# Editing a minibinder against a VOC domain-containing protein

Our target was a VOC domain-containing protein, with this sequence: MKAEDLFHLGIVTETFEQTRDELSSLFGYEWGPEVGGPINVTLPSGDATVDLRCAYSVTAPRVEIVRAVPQSTLWDASRGQGIHHVGYWSDDVAADSAELARHGYVTEATRLGSDGIPFFSFQRSPWGFRIELVSRTAKTGLEQCWATPVARQAEVGAKS

The minibinder we started from was: GIPELVDELYHIIANVAYFGAQNDPEQVEFFVNKFVEVGKELLAAGGKEELKELIEYLKEVLQ

Every structure and outcome here was computed, so treat them as plausible predictions that no measurement has checked.

## 1. Y18Q

We began with Y18Q, in the binder's first helix, where Tyr18 rested against the target's Val35, Gly36, Leu142 and Cys145. Provided this edit was present, the binder's predicted hold loosened. Glutamine kept only Val35 and Leu142, so in this pose the smaller, polar side chain probably covered the greasy patch less well.

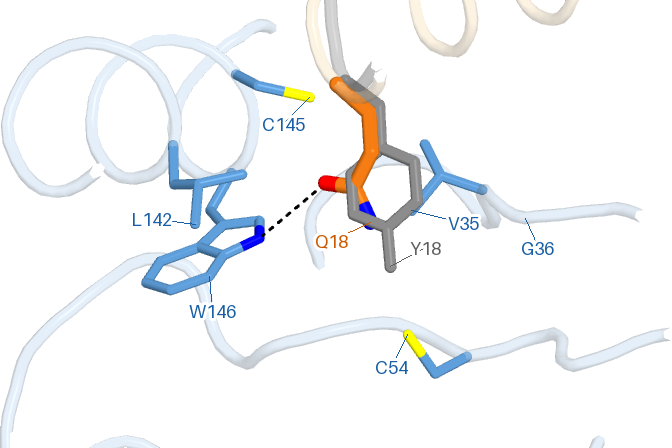
Y18Q is shown near target Val35, Gly36, Leu142 and Cys145, with the old side chain gray, the new one orange and the target's residues blue. Here and below, any dashes link polar atoms that lie close in one sampled model; the text counts only contacts that most of the models share.

## 2. F19E

One residue along, F19E replaced a ring that lay against the target's Gly36 and Ile39. With this edit, predicted affinity fell sharply. No reliable binding arrangement emerged, so we had no new contacts to inspect. A charged group may have been a poor substitute on that nonpolar surface.

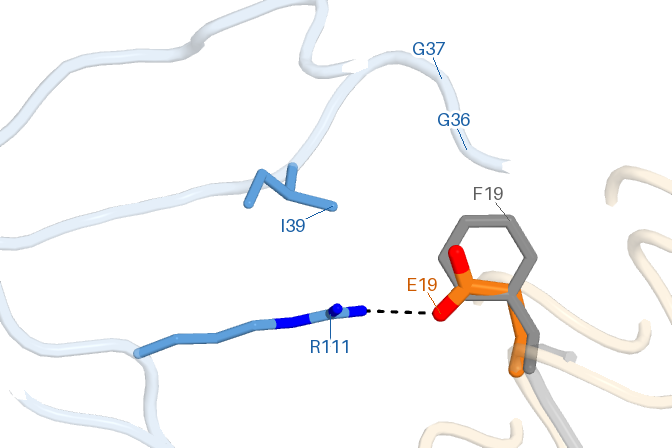
F19E is shown with target Gly36, Gly37, Ile39 and Arg111.

## 3. N15D

Next came N15D, also in the first helix. Binder Asn15 touched the target's Val35 and hydrogen-bonded to the backbone of its Gly36. In summary, the prediction was a neutral change. Aspartate lost Val35 but kept the hydrogen bond, which may have been the more useful interaction. Our starting design remained the current lead.

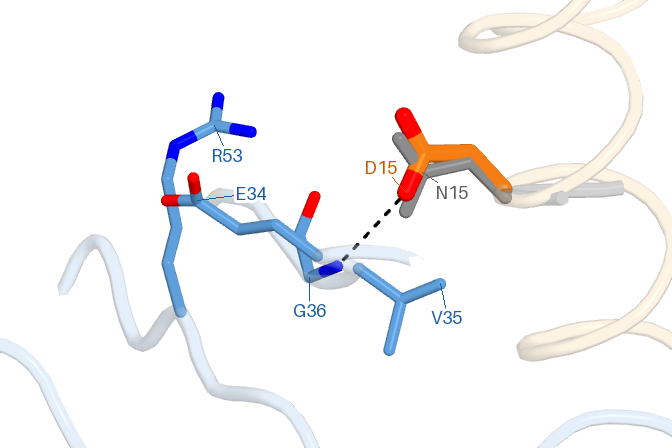
N15D is shown with target Glu34, Val35, Gly36 and Arg53.

## 4. Y57Q

Y57Q took us to the binder's third helix, where Tyr57 had no persistent contact with the target. Benchmarked against the current lead, this candidate came out about equal for predicted binding. Glutamine made no lasting contact either, so there was apparently little to gain or lose, and the edit was not kept.

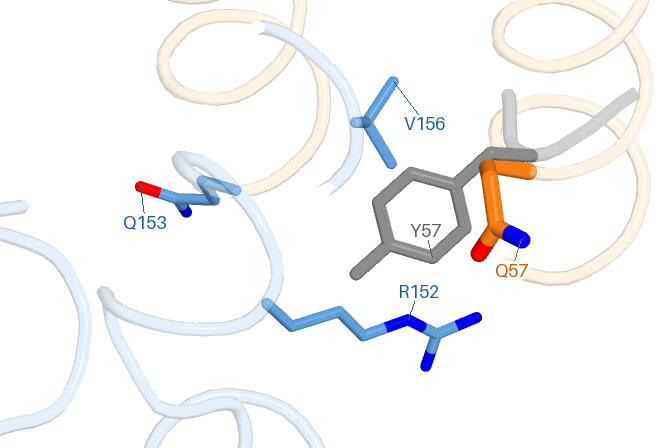
Y57Q is shown with target Arg152, Gln153 and Val156.

## 5. F19H/A21M

F19H/A21M changed two first-helix residues: Phe19, against the target's Gly36 and Ile39, and Ala21, against Gly141 and Leu142 on a target helix. Provided both edits were present, the modelled hold loosened greatly. The binder could not be placed with any certainty. Histidine may have been too polar, or methionine too bulky for an alanine's space, but we could not separate the two.

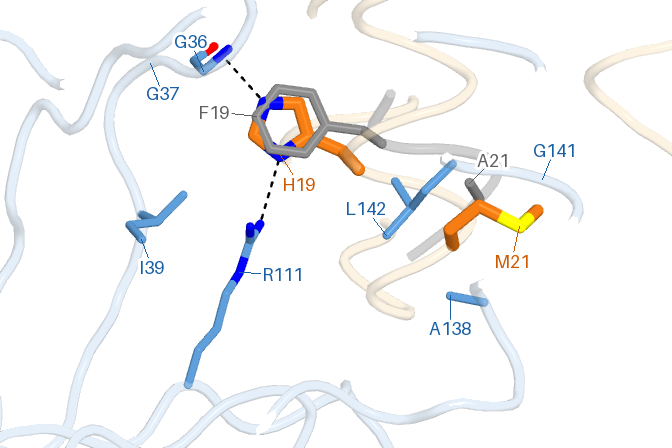
F19H/A21M is shown with target Gly36, Ile39, Arg111, Gly141 and Leu142.

## 6. Y18R

Y18R returned us to the binder tyrosine that touched the target's Val35, Gly36, Leu142 and Cys145. With arginine there, predicted affinity dropped steeply. No dependable complex was found. Burying a positive charge among those largely nonpolar neighbours would be costly, and that was a plausible explanation.

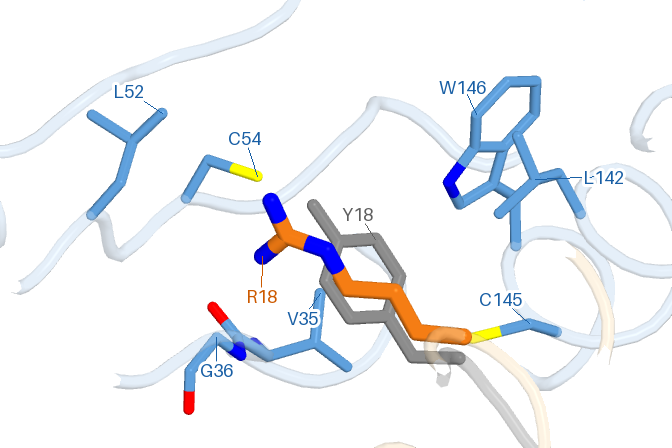
Y18R is shown with target Val35, Gly36, Cys54, Leu142 and Cys145.

## 7. Y18M/E60V

Y18M/E60V replaced that same tyrosine, along with the binder's Glu60, a third-helix residue with no regular partner on the target. The summary for this pair was a predicted setback. Methionine reached only the target's Val35, and Val60 stayed out of the interface. The lost ring contacts were the likelier cause, although the edit at 60 was never tested alone.

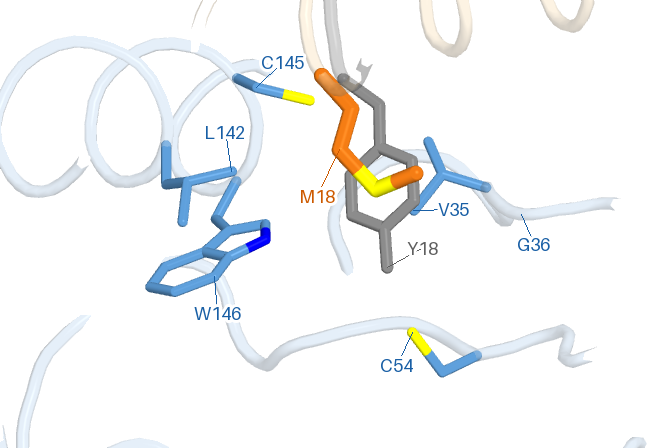
Y18M is shown with target Val35, Gly36, Leu142 and Cys145.

## 8. F19E/Q22P

F19E/Q22P altered Phe19, beside the target's Gly36 and Ile39, and Gln22, at the end of the binder's first helix. That glutamine hydrogen-bonded to the target's Arg111 and touched its Phe119 and Leu142. Set against the current lead, the candidate was predicted to bind less well.

The binder moved, and Glu19 formed a salt bridge with Arg111, while Pro22 kept only Phe119. Binder Tyr10, Ala14 and Tyr18 picked up target Pro149, Thr148 and Cys54, respectively, and Ala21 lost Leu142. Notice that the predicted loss was milder than with F19E alone. Perhaps proline permitted a pose in which the charge found a partner.

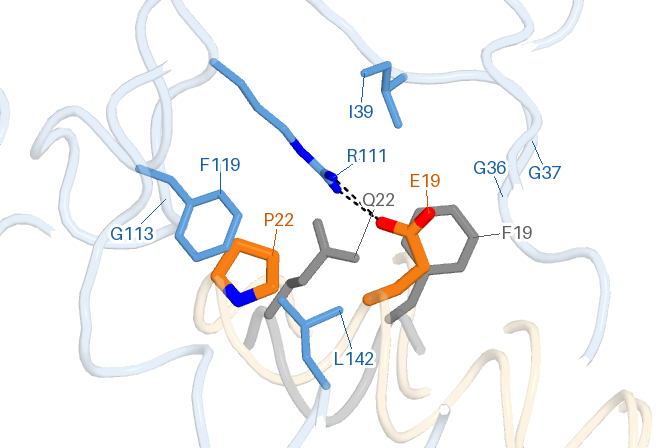
F19E/Q22P is shown with target Gly36, Ile39, Arg111, Phe119 and Leu142.

## 9. D7N/F31Y

In D7N/F31Y, the binder's first-helix Asp7 had no stable target contact, and its second-helix Phe31 only grazed the target's Gly36. Provided both edits were present, the predicted hold tightened, and this candidate became the current lead.

Asn7 still had no stable partner, Tyr31 brushed target Gly36, Gly37 and Pro38, and binder Asn15 lost Val35. Those contacts did not explain the gain, and neither edit could claim it alone.

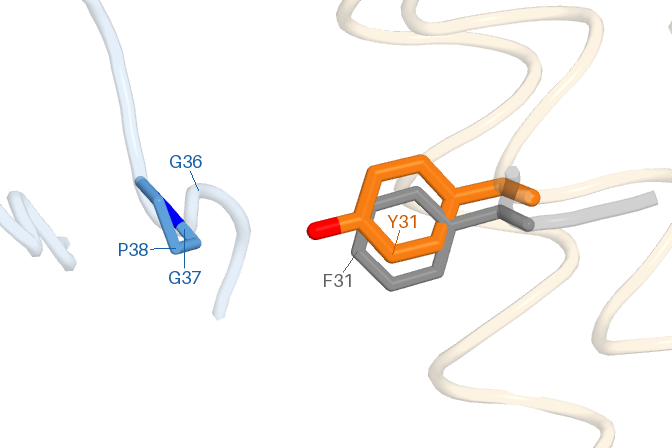
F31Y is shown with target Gly36, Gly37 and Pro38.

## 10. N15Q

On that background, N15Q lengthened a binder side chain whose remaining interaction was the hydrogen bond to the target's Gly36 backbone. With this edit, predicted affinity rose, and we carried it forward.

Gln15 kept the bond and regained target Val35, probably because the extra methylene let it reach both. The binder also settled differently. Its Tyr10 traded the target's Gln153 for Thr148 and Pro149, its Ala14 gained Thr148, and its Phe19 lost Ile39, so the benefit may not have been purely local.

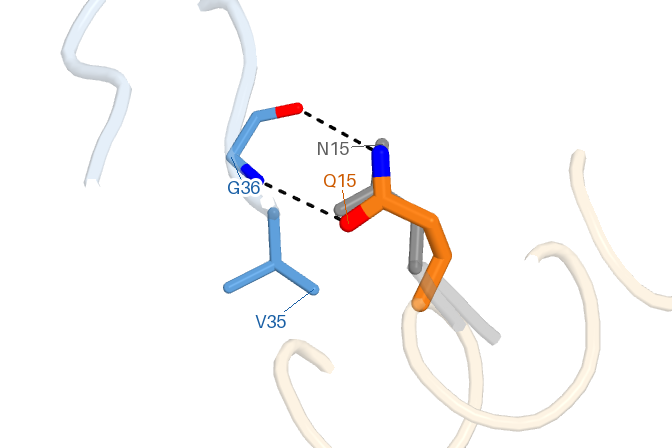
N15Q is shown with target Val35 and Gly36.

## 11. Y18Q

Y18Q was then applied to the current lead, in which binder Tyr18 touched the target's Val35, Gly36, Cys54, Leu142 and Cys145. In summary, this was a predicted improvement, and the candidate took over the lead.

Gln18 touched only Val35 and Cys145, while binder Asn7 gained the target's Val150. Remember that this very edit had hurt the starting design. After the shift in pose, a slimmer side chain may have let the helix sit better, though the contacts did not prove that. An edit's value could evidently depend on what had come before it.

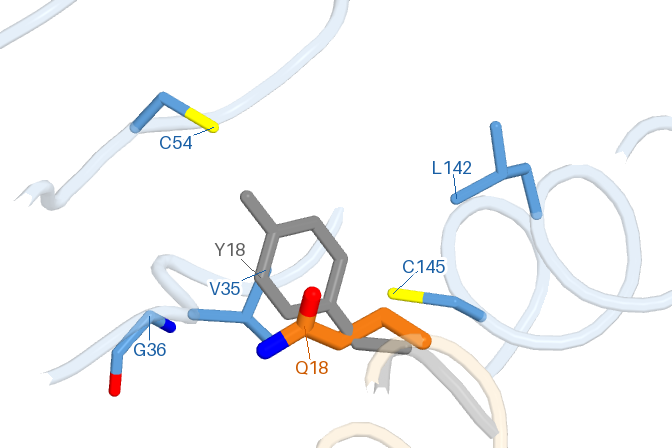
Y18Q is shown with target Val35, Gly36, Cys54, Leu142 and Cys145.

## 12. Y10F/F19I

Y10F/F19I changed both Tyr10, resting on the target's Thr148 and Pro149, and Phe19, resting on its Gly36. Compared with the current lead, this candidate ranked far lower for predicted binding. It yielded no trustworthy pose. Either the missing hydroxyl or the missing ring could have been responsible. A flat ring can lie close against glycine in a way branched isoleucine cannot, and every earlier replacement of Phe19 had also fared poorly.

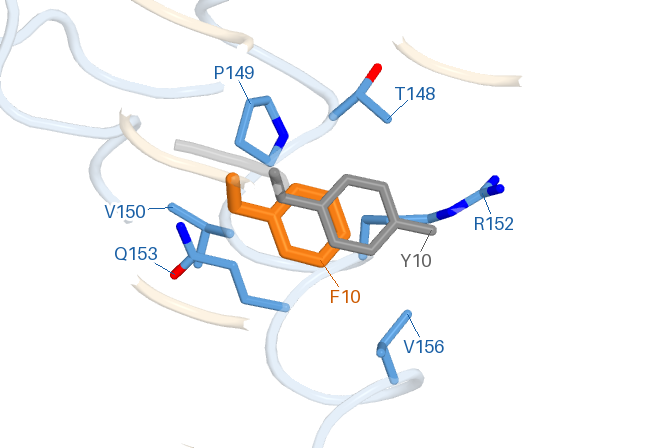
Y10F is shown with target Thr148, Pro149, Val150 and Gln153.

## 13. E4Y/Q22N

E4Y/Q22N involved opposite ends of the binder's first helix. Glu4 had no lasting target contact, while Gln22 touched the target's Arg111 and Phe119 and hydrogen-bonded to the arginine. Provided these edits were present, the predicted hold weakened.

Tyr4 hydrogen-bonded to target Gln153 and lay against it, Ala158 and Lys159, and binder Gly1 made backbone hydrogen bonds to those last two. Asn22 still touched Arg111 and Phe119 but lost its hydrogen bond, presumably being too short. That loss may have outweighed new contacts with a possibly flexible tail, though neither edit was isolated.

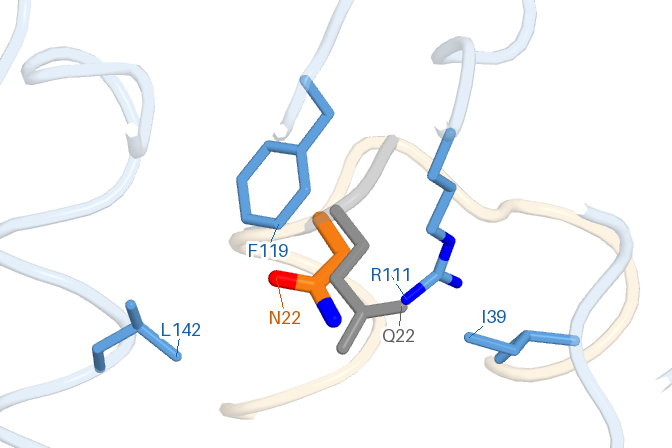
Q22N is shown with target Ile39, Arg111, Phe119 and Leu142.

## 14. F30Y

F30Y added a hydroxyl to the binder's Phe30, a second-helix residue with no sustained target contact. With this edit, predicted affinity stayed about where it was. Tyr30 did not engage the target either, so the hydroxyl presumably had nothing to offer the interface. The current lead stood.

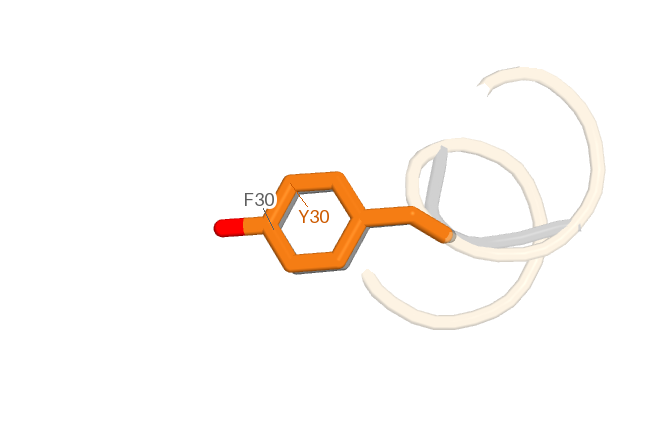
F30Y is shown, with no target residue near enough to be drawn.

## 15. Q27L

Q27L, in the same binder helix, replaced a glutamine that hydrogen-bonded to the backbone of the target's Pro38. The summary here was no real change in predicted binding, and the edit was not kept. Leu27 lost the bond and only skimmed target Pro38, Ile39 and Arg111. Either the bond was worth little, or light nonpolar contact made up for it.

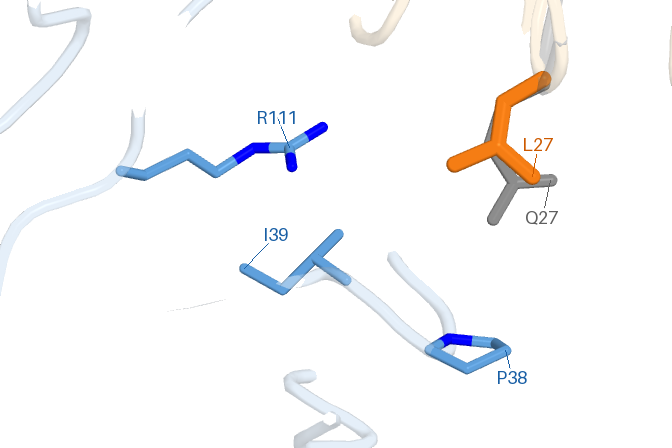
Q27L is shown with target Pro38, Ile39 and Arg111.

## 16. A14I

A14I enlarged the binder's Ala14, which sat against the target's Pro33 and Thr148. Benchmarked against the current lead, the candidate fell far behind in predicted binding.

Ile14 kept only Pro33, and the binder was displaced. Its Tyr10 gained target Gln153, but its Asn7 lost Val150, Ala151 and a hydrogen bond to the Ala151 backbone. The branched side chain probably acted as a wedge, pushing the start of the helix off that target loop.

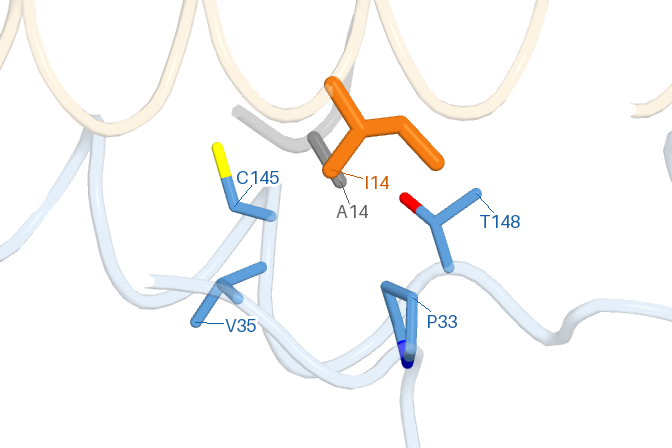
A14I is shown with target Pro33, Val35, Cys145 and Thr148.

## 17. Q15M/A17L

Q15M/A17L changed two more first-helix residues. Gln15 touched the target's Val35 and hydrogen-bonded to its Gly36 backbone, and Ala17 faced its Gln144 and Cys145. Provided both edits were present, the modelled hold slackened.

Met15 touched Val35 and Gly36 without the bond, and Leu17 kept alanine's partners. Binder Tyr57 gained target Pro149, but Asn7 and His11 both lost Val150, and Asn7 lost its bond to Ala151. The missing polar group at 15, the added bulk at 17, or both may have unsettled the helix.

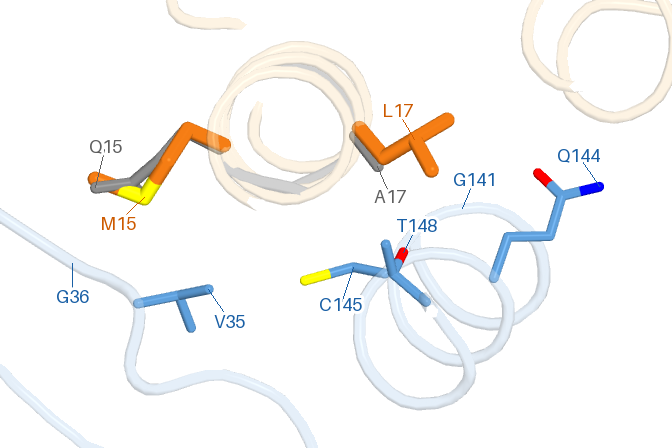
Q15M/A17L is shown with target Val35, Gly36, Gln144 and Cys145.

## 18. Q22W/D24K

Q22W/D24K changed two binder partners of the target's Arg111. Gln22 hydrogen-bonded to it and touched Phe119, while Asp24, in the following loop, formed a salt bridge with it. With these edits, predicted affinity fell a long way.

Trp22 spread over target Ile39, Arg111, Phe119 and Phe120, and bonded to Arg111 through its own backbone. Lys24 hydrogen-bonded to the target's Pro38 backbone, but the salt bridge was gone, as was binder Asn23's bond to target Asp115. Reversing the charge beside an arginine was a likely cost, although tryptophan's bulk may have contributed.

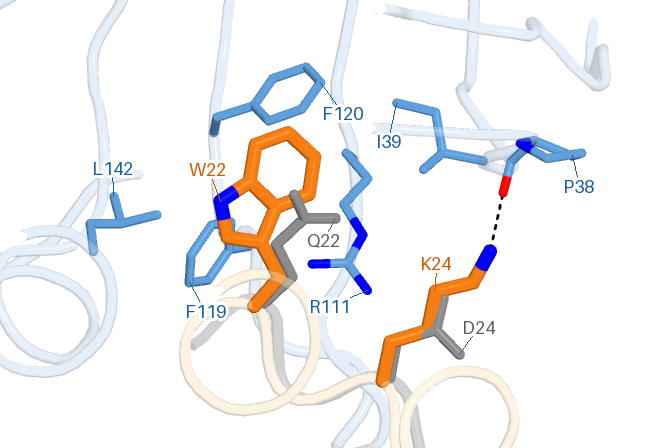
Q22W/D24K is shown with target Pro38, Ile39, Arg111, Phe119 and Phe120.

## The final design and what the target favors

The best design overall came from candidate 11 and carried D7N/N15Q/Y18Q/F31Y. It was predicted to bind far better than the start, with a confidently modelled interface.

Its sequence was: GIPELVNELYHIIAQVAQFGAQNDPEQVEFYVNKFVEVGKELLAAGGKEELKELIEYLKEVLQ

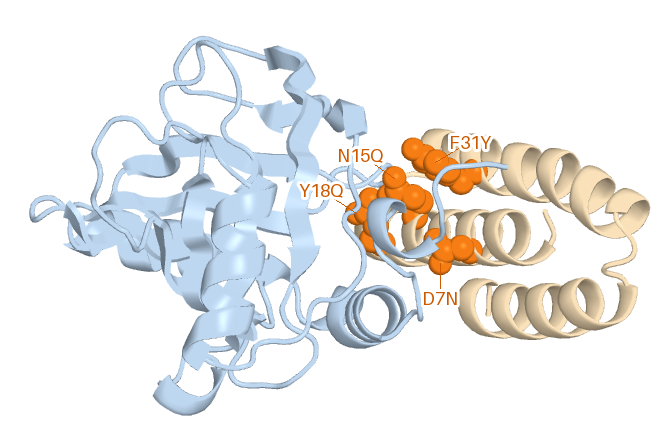
The whole final complex is shown with the target pale blue, the binder pale orange and the side chains that differ from the start as orange spheres.

So what did the predictions favor? The binder's first helix and the loop after it carried most of the interface. Position 14 needed to stay small against target Pro33 and Thr148. Alanine also seemed safest at 17 and 21, facing the target helix around Gly141 to Cys145, though those were only changed in pairs. Phenylalanine at 19, over target Gly36, was never bettered. Position 15 favored a polar side chain bonding to the Gly36 backbone, best of all glutamine, which also reached Val35. Position 18 favored tyrosine in the starting design and glutamine after the pose shifted.

At one end, the best design set Asn7, Tyr10 and His11 against the target loop from Thr148 to Ala151. At the other, the predictions favored Gln22 and a negative Asp24 beside target Arg111, with Asn23 bonding to Ser114 and Asp115. Binder positions 27, 30 and 57 tolerated the edits tried.

The predictions argued against charge at 18 or 19, bulk at 14, and giving up the side-chain partners of Arg111, even in exchange for new contacts elsewhere.